Researcher: The target is adenylyl-sulfate kinase from a Cytophagales bacterium.

Target sequence: MILWIAGQSKSGKTTLAKEFIKRIPDAVHLDGDRMRDTINKDLGLSQSDREENCWRIARLASELESQGKDVIVSVIAPYRELRWDIKRTIDCNFIILQGGMEHPDYPFEYDECACHSSSRNCAN

Starting minibinder: QKSFLKSPKFRRIFEEALDFLEELFEKFFEKNGDDFDDDFYDFLYEILVQLVESLSGKPLSPEEKRELYKKFRGYISKLLKRYRKRRQ

Computed backbone of the complex, before any changes:
């Protein structure tokens, strides 16, 4: 199982992730800030770097799941299309928390139409 | 006021949320058996609310939350019965 908790900075992602960890034995927590301090230290804050950070974490989560681990991800993941592509690639569930602190350079794109099916066109 | 929770859109969202909720329940049941406290059921219900709001893109009203809670209780009762039979 992979659960991705997304939302703005200070929306409560890490707090909710810890509640899941308490209740799911042996679950692995992949936290965005910790990944940026460790395996993703080379990444900056550009849109392409934020997308790369999310994709590296998504691929790591998929590998851990293939080894029988449950994975809880707490990463902002502000772009709607990015979350869509990740969900289609690694078959994870998203919880998108409301609130927190909006960043002027990468405003958070909430799911407006609940489009999570590959057959649904949300371009309009 | 109850039309959204009876809509085809809500039904699809609710089914997806319940699939994930059952996955969580199974993992917890494997660890603890059927010895669940009220804090665990409160957590599962809050996760269901978060999933439905995330998938629909908007918050539920207090009345919608009360109706969702009734659906949750019906579902959890059936799920518990199924999992207890698996242990026998």
């Amino acid at each position: 199982m992979i659960l991705w908790i997304a939302g703005q900075s200070k929306s409560g992602k890490t707090t909710l992730a810890k509640e899941f960890i308490k209740r799911i034995p042996d679950a692995v927590h992949l936290d965005g800030d910790r990944m940026r301090d460790t395996i993703n230290k080379d990444l900056g804050l550009s849109q392409s770097d934020r997308e790369e950070n999310c994709w590296r974490i998504a691929r790591l989560a998929s590998e851990l799941e293939s080894q029988g681990k449950d994975v809880i991800v707490s990463v902002i993941a502000p772009y709607r299309e990015l979350r869509w592509d990740i969900k289609r690639t690694i078959d994870c569930n998203f919880i998108i928390l409301q609130g927190g602190m909006e960043h002027p350079d990468y405003p958070f794109e909430y799911d407006e139409c609940a489009c999570h099916s590959s057959s649904r066109n949300c371009a309009n | 006021q109850k039309s959204f929770l009876k809509s085809p859109k809500f039904r699809r969202i609710f089914e997806e949320a319940l699939d994930f909720l059952e996955e969580l329940f199974e993992k917890f049941f494997e660890k603890n058996g059927d010895d669940f406290d009220d804090d665990f059921y409160d957590f599962l219900y809050e996760i269901l609310v978060q999933l439905v709001e995330s998938l629909s893109g908007k918050p539920l009203s207090p009345e919608e939350k009360r109706e969702l809670y009734k659906k949750f209780r019906g579902y959890i009762s059936k799920l518990l019965k199924r999992y207890r039979k698996r242990r026998q």

All structures and binding changes here are computed predictions, not laboratory measurements.

Any binding penalty from K27H with F43L? Binder Lys27 touches target Met1 and forms a salt bridge with Asp70, while binder Phe43, in helix 2, rests against target Leu16, Glu19, Phe20 and Arg23.

Modeller: Yes, a large predicted penalty, so the starting design remains our reference. No reliable pose emerges. Losing either the charge pair or the broad aromatic contact could be responsible.

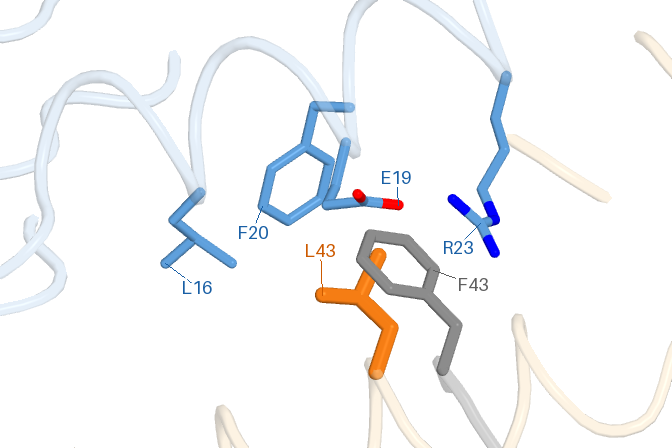
F43L beside target Leu16, Glu19, Phe20 and Arg23, with the old side chain gray, the new orange and target residues blue. Throughout, dashed lines are the polar contacts of just the one model drawn; the discussion ignores those that don't recur across predictions.

Researcher: Evaluate E23M with F43D. Binder Glu23 touches target Met1, and Phe43 covers the target's Leu16–Arg23 helical face.

Modeller: This variant probably underperforms the reference. The pose shifts, with binder Met23 still on target Met1 and Asp43 pairing only with target Arg23. A salt bridge seems poor compensation for the ring's packing.

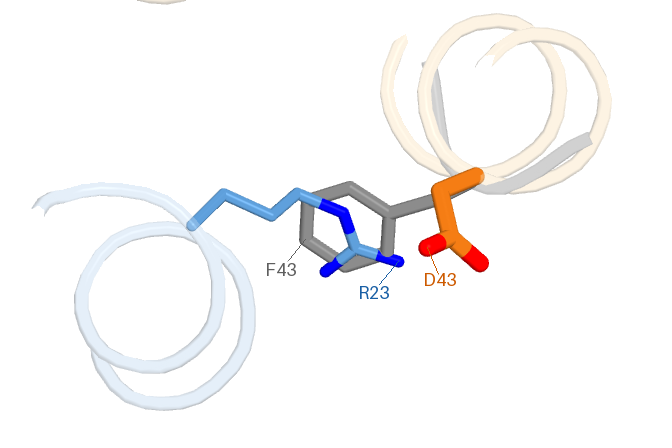
F43D near target Arg23, with the old binder overlaid on the new pose.

Researcher: Briefly: E16D with F43Y, and binding? Binder Glu16 has no stable contact, while Phe43's partners include target Leu16 and Phe20.

Modeller: Predicted to impair it greatly, leaving the placement uncertain. Tyrosine's hydroxyl may fit badly there, or aspartate may weaken helix 1.

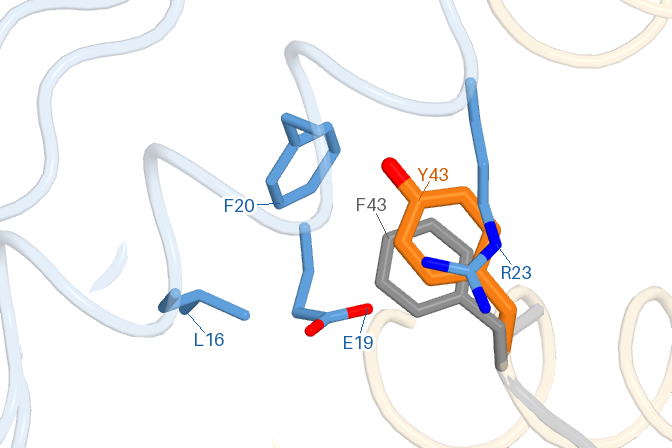
F43Y overlaid on the earlier pose, beside target Leu16, Glu19, Phe20 and Arg23.

Researcher: Any penalty from E23L with K31W? In helix 1, binder Glu23 meets target Met1 and Lys31 grazes target Pro25.

Modeller: None predicted, and no bonus either, so neither is kept. Binder Leu23 still meets target Met1, and Trp31 covers target Ile24, Pro25 and Asp26. Extra contact alone need not help.

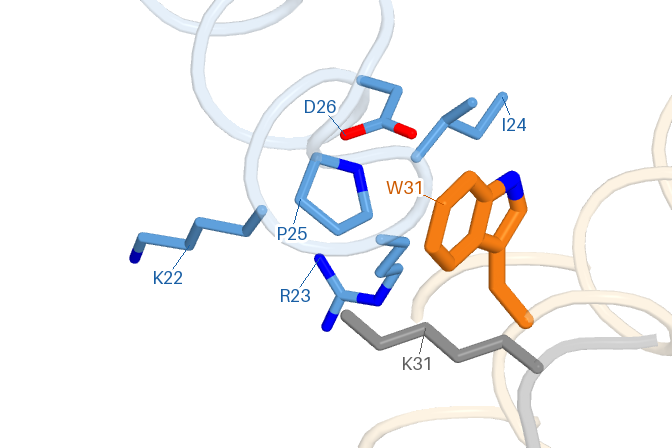
K31W beside target Ile24, Pro25 and Asp26.

Researcher: Evaluate S54T with K58R. Binder Ser54, in helix 2, hydrogen-bonds to the backbone of target Ile96; binder loop residue Lys58 has no lasting partner.

Modeller: It probably outperforms the reference, and both edits carry forward. Thr54 keeps the hydrogen bond and adds packing against target Ile95 and Ile96, while Arg58 only brushes target Asp111. Threonine's methyl plausibly suits this hydrophobic strand, though its effect isn't isolated.

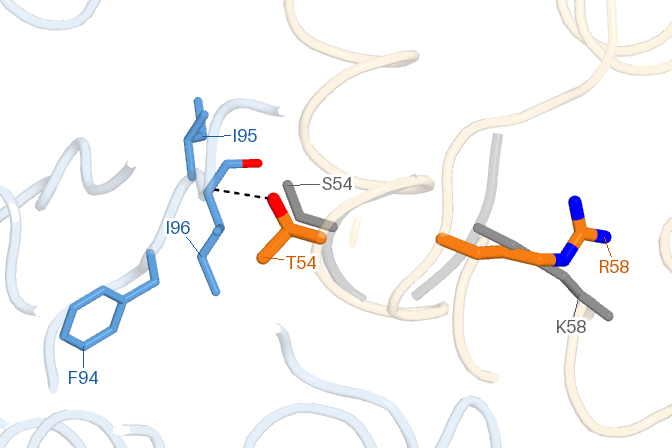
S54T and K58R with target Phe94, Ile95 and Ile96.

Researcher: Briefly: D39N with E53Y, and binding? Binder Asp39 skims target Arg23 from a loop, and Glu53 skims target Gln98 from helix 2.

Modeller: Expected to impair it. Asn39 stays peripheral and Tyr53 lies against target Gln98 and Tyr110, but binder Ile47 and Thr54 lose target Ile95. Accommodating the ring may disturb neighbouring packing.

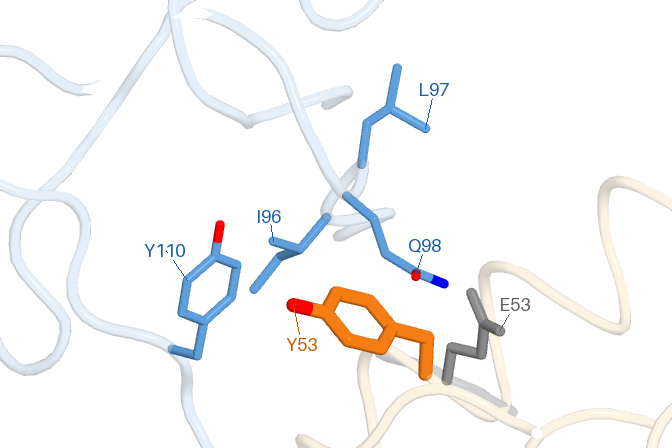
E53Y beside target Gln98 and Tyr110.

Researcher: Any penalty from R12Y with L24T? In helix 1, binder Arg12 has no regular contact, while Leu24 sits against target Met1 and Phe20.

Modeller: Yes, a large one is predicted, without a dependable pose. Threonine is smaller, more polar and less suited to helices, so it may undermine that hydrophobic contact.

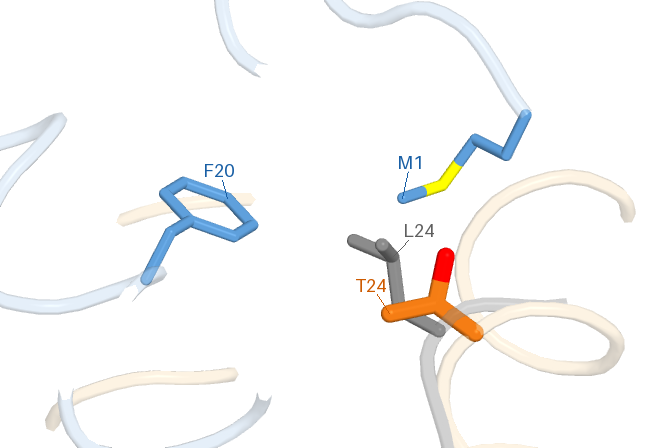
L24T overlaid on the earlier pose, beside target Met1 and Phe20.

Researcher: Evaluate R12N with F43P. Binder Arg12 lacks a steady partner; Phe43 now touches target Glu19, Phe20 and Arg23.

Modeller: It probably falls far below the reference, and cannot be placed confidently. Proline removes the aromatic ring and may distort helix 2.

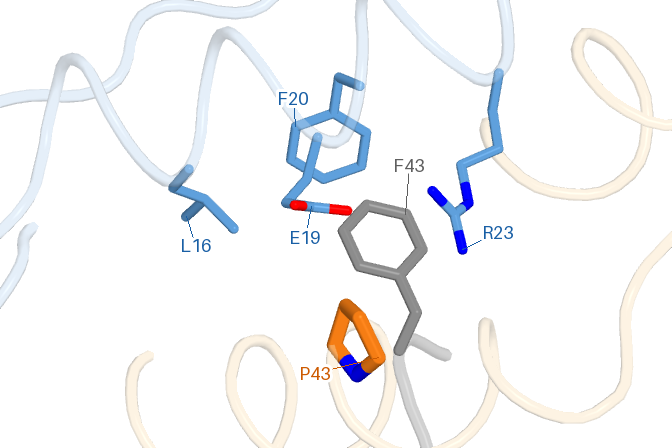
F43P beside target Leu16, Glu19, Phe20 and Arg23.

Researcher: Briefly: F43N with I47W, and binding? Both binder residues touch target Phe20, and Ile47 also reaches target Ile95.

Modeller: Severely impairs it in the prediction, with no trustworthy pose. Asparagine may leave hydrophobic surface uncovered, while tryptophan may crowd the next helical turn.

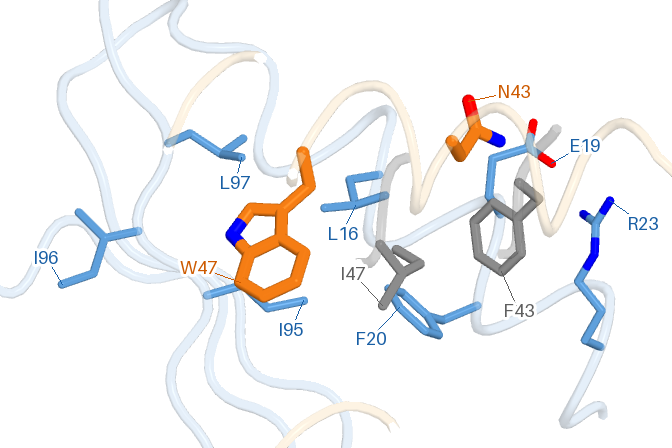
F43N and I47W with target Leu16, Phe20, Arg23 and Ile95.

Researcher: Any penalty from F20L with L55V? Binder Phe20, in helix 1, contacts target Met1, Leu3 and Asn93; binder Leu55 has no persistent contact.

Modeller: Neither penalty nor bonus is predicted, so the reference stands. Leu20 retains only target Asn93, and Val55 gains no partner. The binder's ring here appears dispensable.

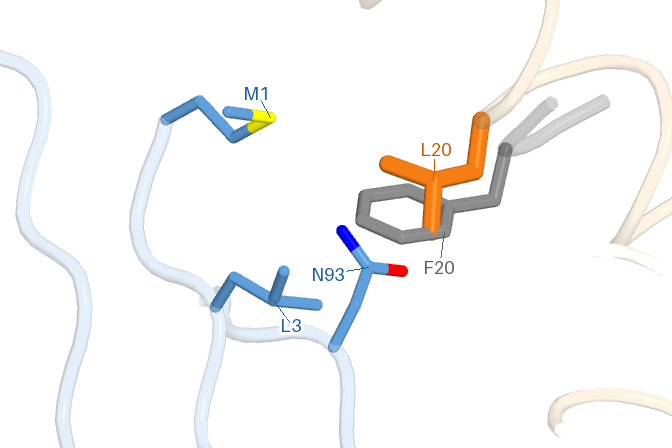
F20L beside target Met1, Leu3 and Asn93.

Researcher: Evaluate E23R with Q50L. Binder Glu23 touches target Met1, and Gln50, in helix 2, touches target Ile95 and Leu97.

Modeller: It probably outperforms the reference, and replaces it. Binder Arg23 hydrogen-bonds to target Asn93, and Leu50 nestles among target Leu16, Ile95 and Leu97. Binder Asn32 also gains a hydrogen bond to target Arg23's backbone. Leucine likely suits its nonpolar surroundings better than glutamine, but either edit could supply the gain.

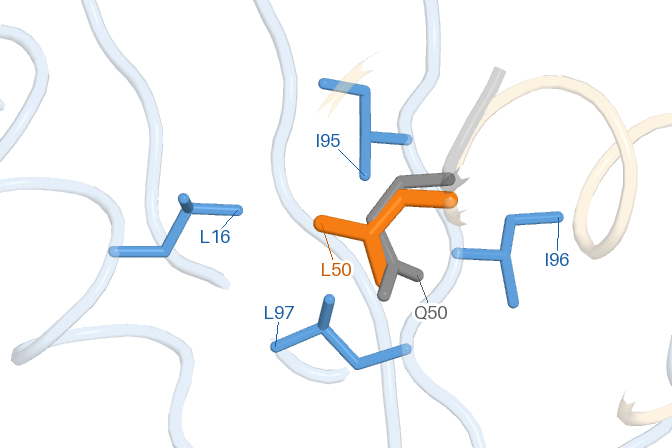
Q50L beside target Leu16, Ile95 and Leu97.

Researcher: Briefly: S56A with K78Y, and binding? Binder Ser56 grazes target Glu112; Lys78, in binder helix 3, has no stable contact.

Modeller: Predicted to impair it. Ala56 grazes target Cys113 and Tyr78 finds no partner, while binder Lys27 and Lys31 lose target Ile24. The edited residues' own contacts don't explain this.

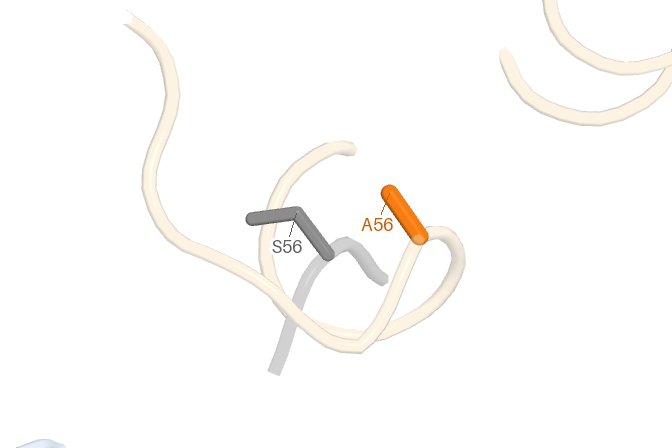
S56A on the binder, with no target residue close enough to draw.

Researcher: Any penalty from S56A with K31V? Binder Ser56 skims target Glu112; Lys31 now touches target Ile24 and forms a salt bridge with Asp26.

Modeller: None predicted, nor a bonus, so neither is kept. Both new side chains merely brush the target. That bridge seems optional, and the previous penalty may owe more to K78Y.

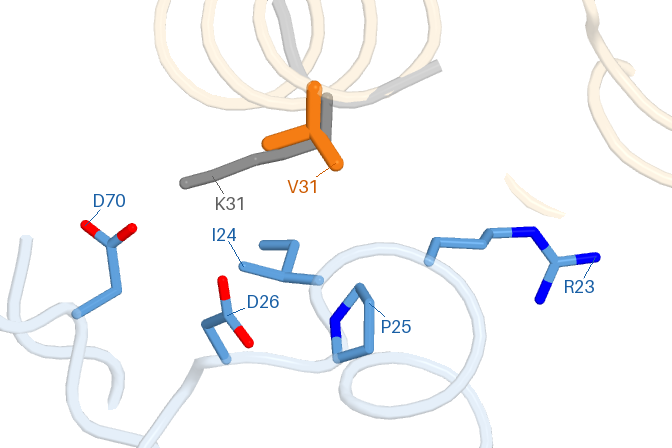
K31V beside target Ile24, Pro25 and Asp26.

Researcher: Evaluate K9F with Y41F. Binder Lys9 just reaches target Cys113, and binder Tyr41 has no consistent contact.

Modeller: It probably underperforms the reference badly. Neither new ring engages the target steadily, yet the pose shifts and binder Phe28 loses target Phe20, Arg23 and Ile24. The cause may lie within the binder's fold.

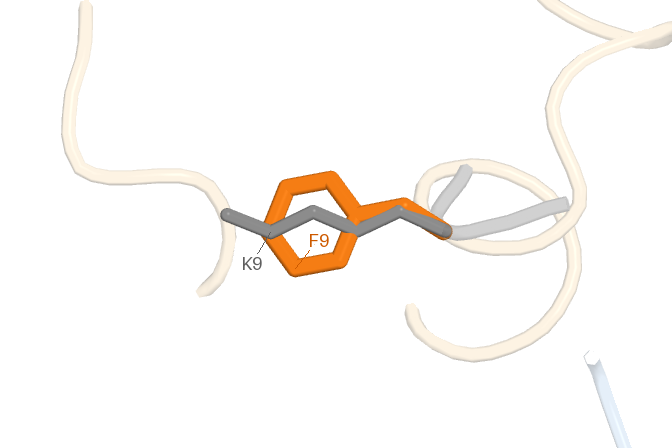
K9F, with the old binder overlaid on the new pose.

Researcher: Briefly: F20V with R58H, and binding? Binder Phe20 contacts target Leu3 and Asn93; Arg58 brushes target Gln98.

Modeller: Expected to impair it sharply. The binder docks differently, with Val20 against target Phe20 and Ile95, and binder His58 disengaged. Since leucine is tolerated at position 20, valine's shorter, beta-branched shape may be at fault, though R58H could contribute.

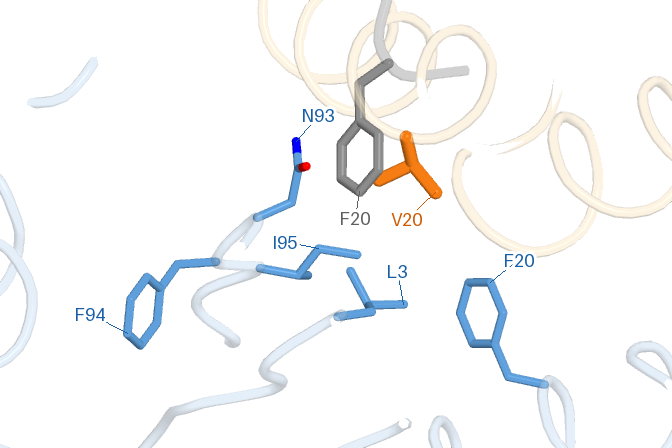
F20V with target Leu3, Phe20, Asn93 and Ile95.

Researcher: Any penalty from F28L with P59E? Binder Phe28, in helix 1, covers target Phe20, Arg23 and Ile24; binder loop residue Pro59 touches target Gln98.

Modeller: No predicted change, and the reference stays. Leu28 keeps only target Arg23, and Glu59 disengages. Binder Ile47 and Thr54 regain target Ile95, perhaps compensating.

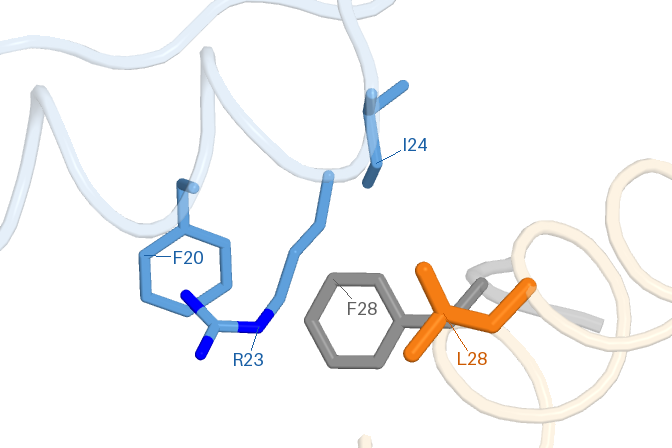
F28L beside target Phe20, Arg23 and Ile24.

Researcher: Evaluate D37W with P59Q. In the binder's loops, Asp37 forms a salt bridge with target Arg23, and Pro59 meets target Gln98.

Modeller: It probably trails the reference by far, with no convincing pose. Since Pro59 appears replaceable, trading the charge pair for a bulky ring is the likelier cause.

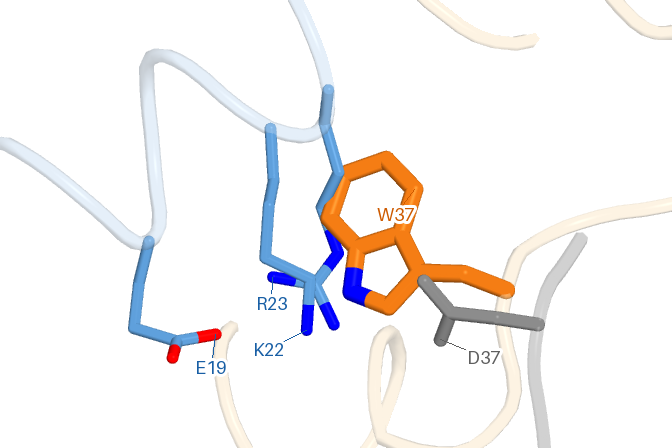
D37W overlaid on the earlier pose, beside target Glu19, Lys22 and Arg23.

Researcher: Briefly: F43H with S56R, and binding? Binder Phe43 covers target Leu16, Glu19, Phe20 and Arg23; Ser56 grazes target Glu112.

Modeller: Predicted to impair it greatly, leaving the pose unresolved. Histidine may be too polar for this patch, although the added arginine could also matter.

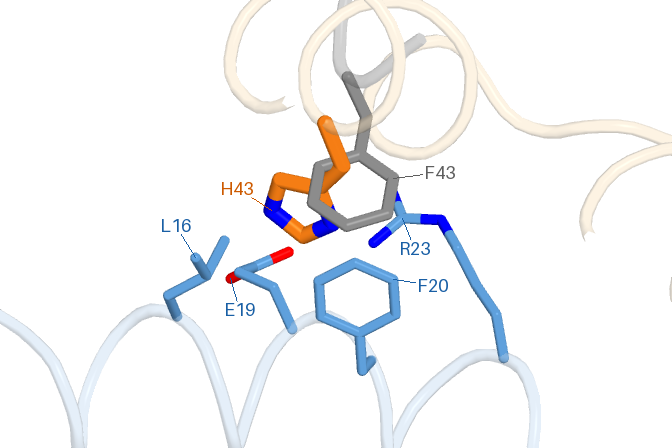
F43H beside target Leu16, Glu19, Phe20 and Arg23.

Researcher: Which design is best overall?

Modeller: The one carrying E23R, Q50L, S54T and K58R. Its predicted binding is far better than the start's, with a confidently modelled interface.

Final sequence: QKSFLKSPKFRRIFEEALDFLERLFEKFFEKNGDDFDDDFYDFLYEILVLLVETLSGRPLSPEEKRELYKKFRGYISKLLKRYRKRRQ

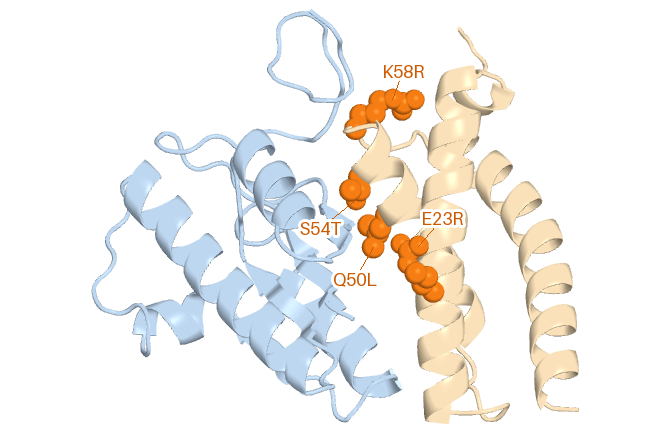
The final complex, with the target pale blue, the binder pale orange and the changed side chains as orange spheres.

Researcher: What does this target want from a binder?

Modeller: The predictions favor hydrophobic binder residues Leu24, Phe43, Ile47, Leu50 and Leu51 over target Met1, Leu16, Phe20, Ile95 and Leu97. Binder Thr54 combines packing with a backbone hydrogen bond at target Ile96. Around this core, the favored design pairs binder Lys27 with target Asp70, binder Asp37 with target Arg23, and binder Arg23 with target Asn93.

On the binder, leucine seems acceptable at 20 and 28, and position 31 is permissive. The predictions argue against replacing Phe43, even with tyrosine or leucine, and against threonine at 24, valine at 20 or bulky rings at 37 and 53. Edits away from the interface can also carry a predicted cost. Because every variant pairs two edits, these single-position preferences remain inferences.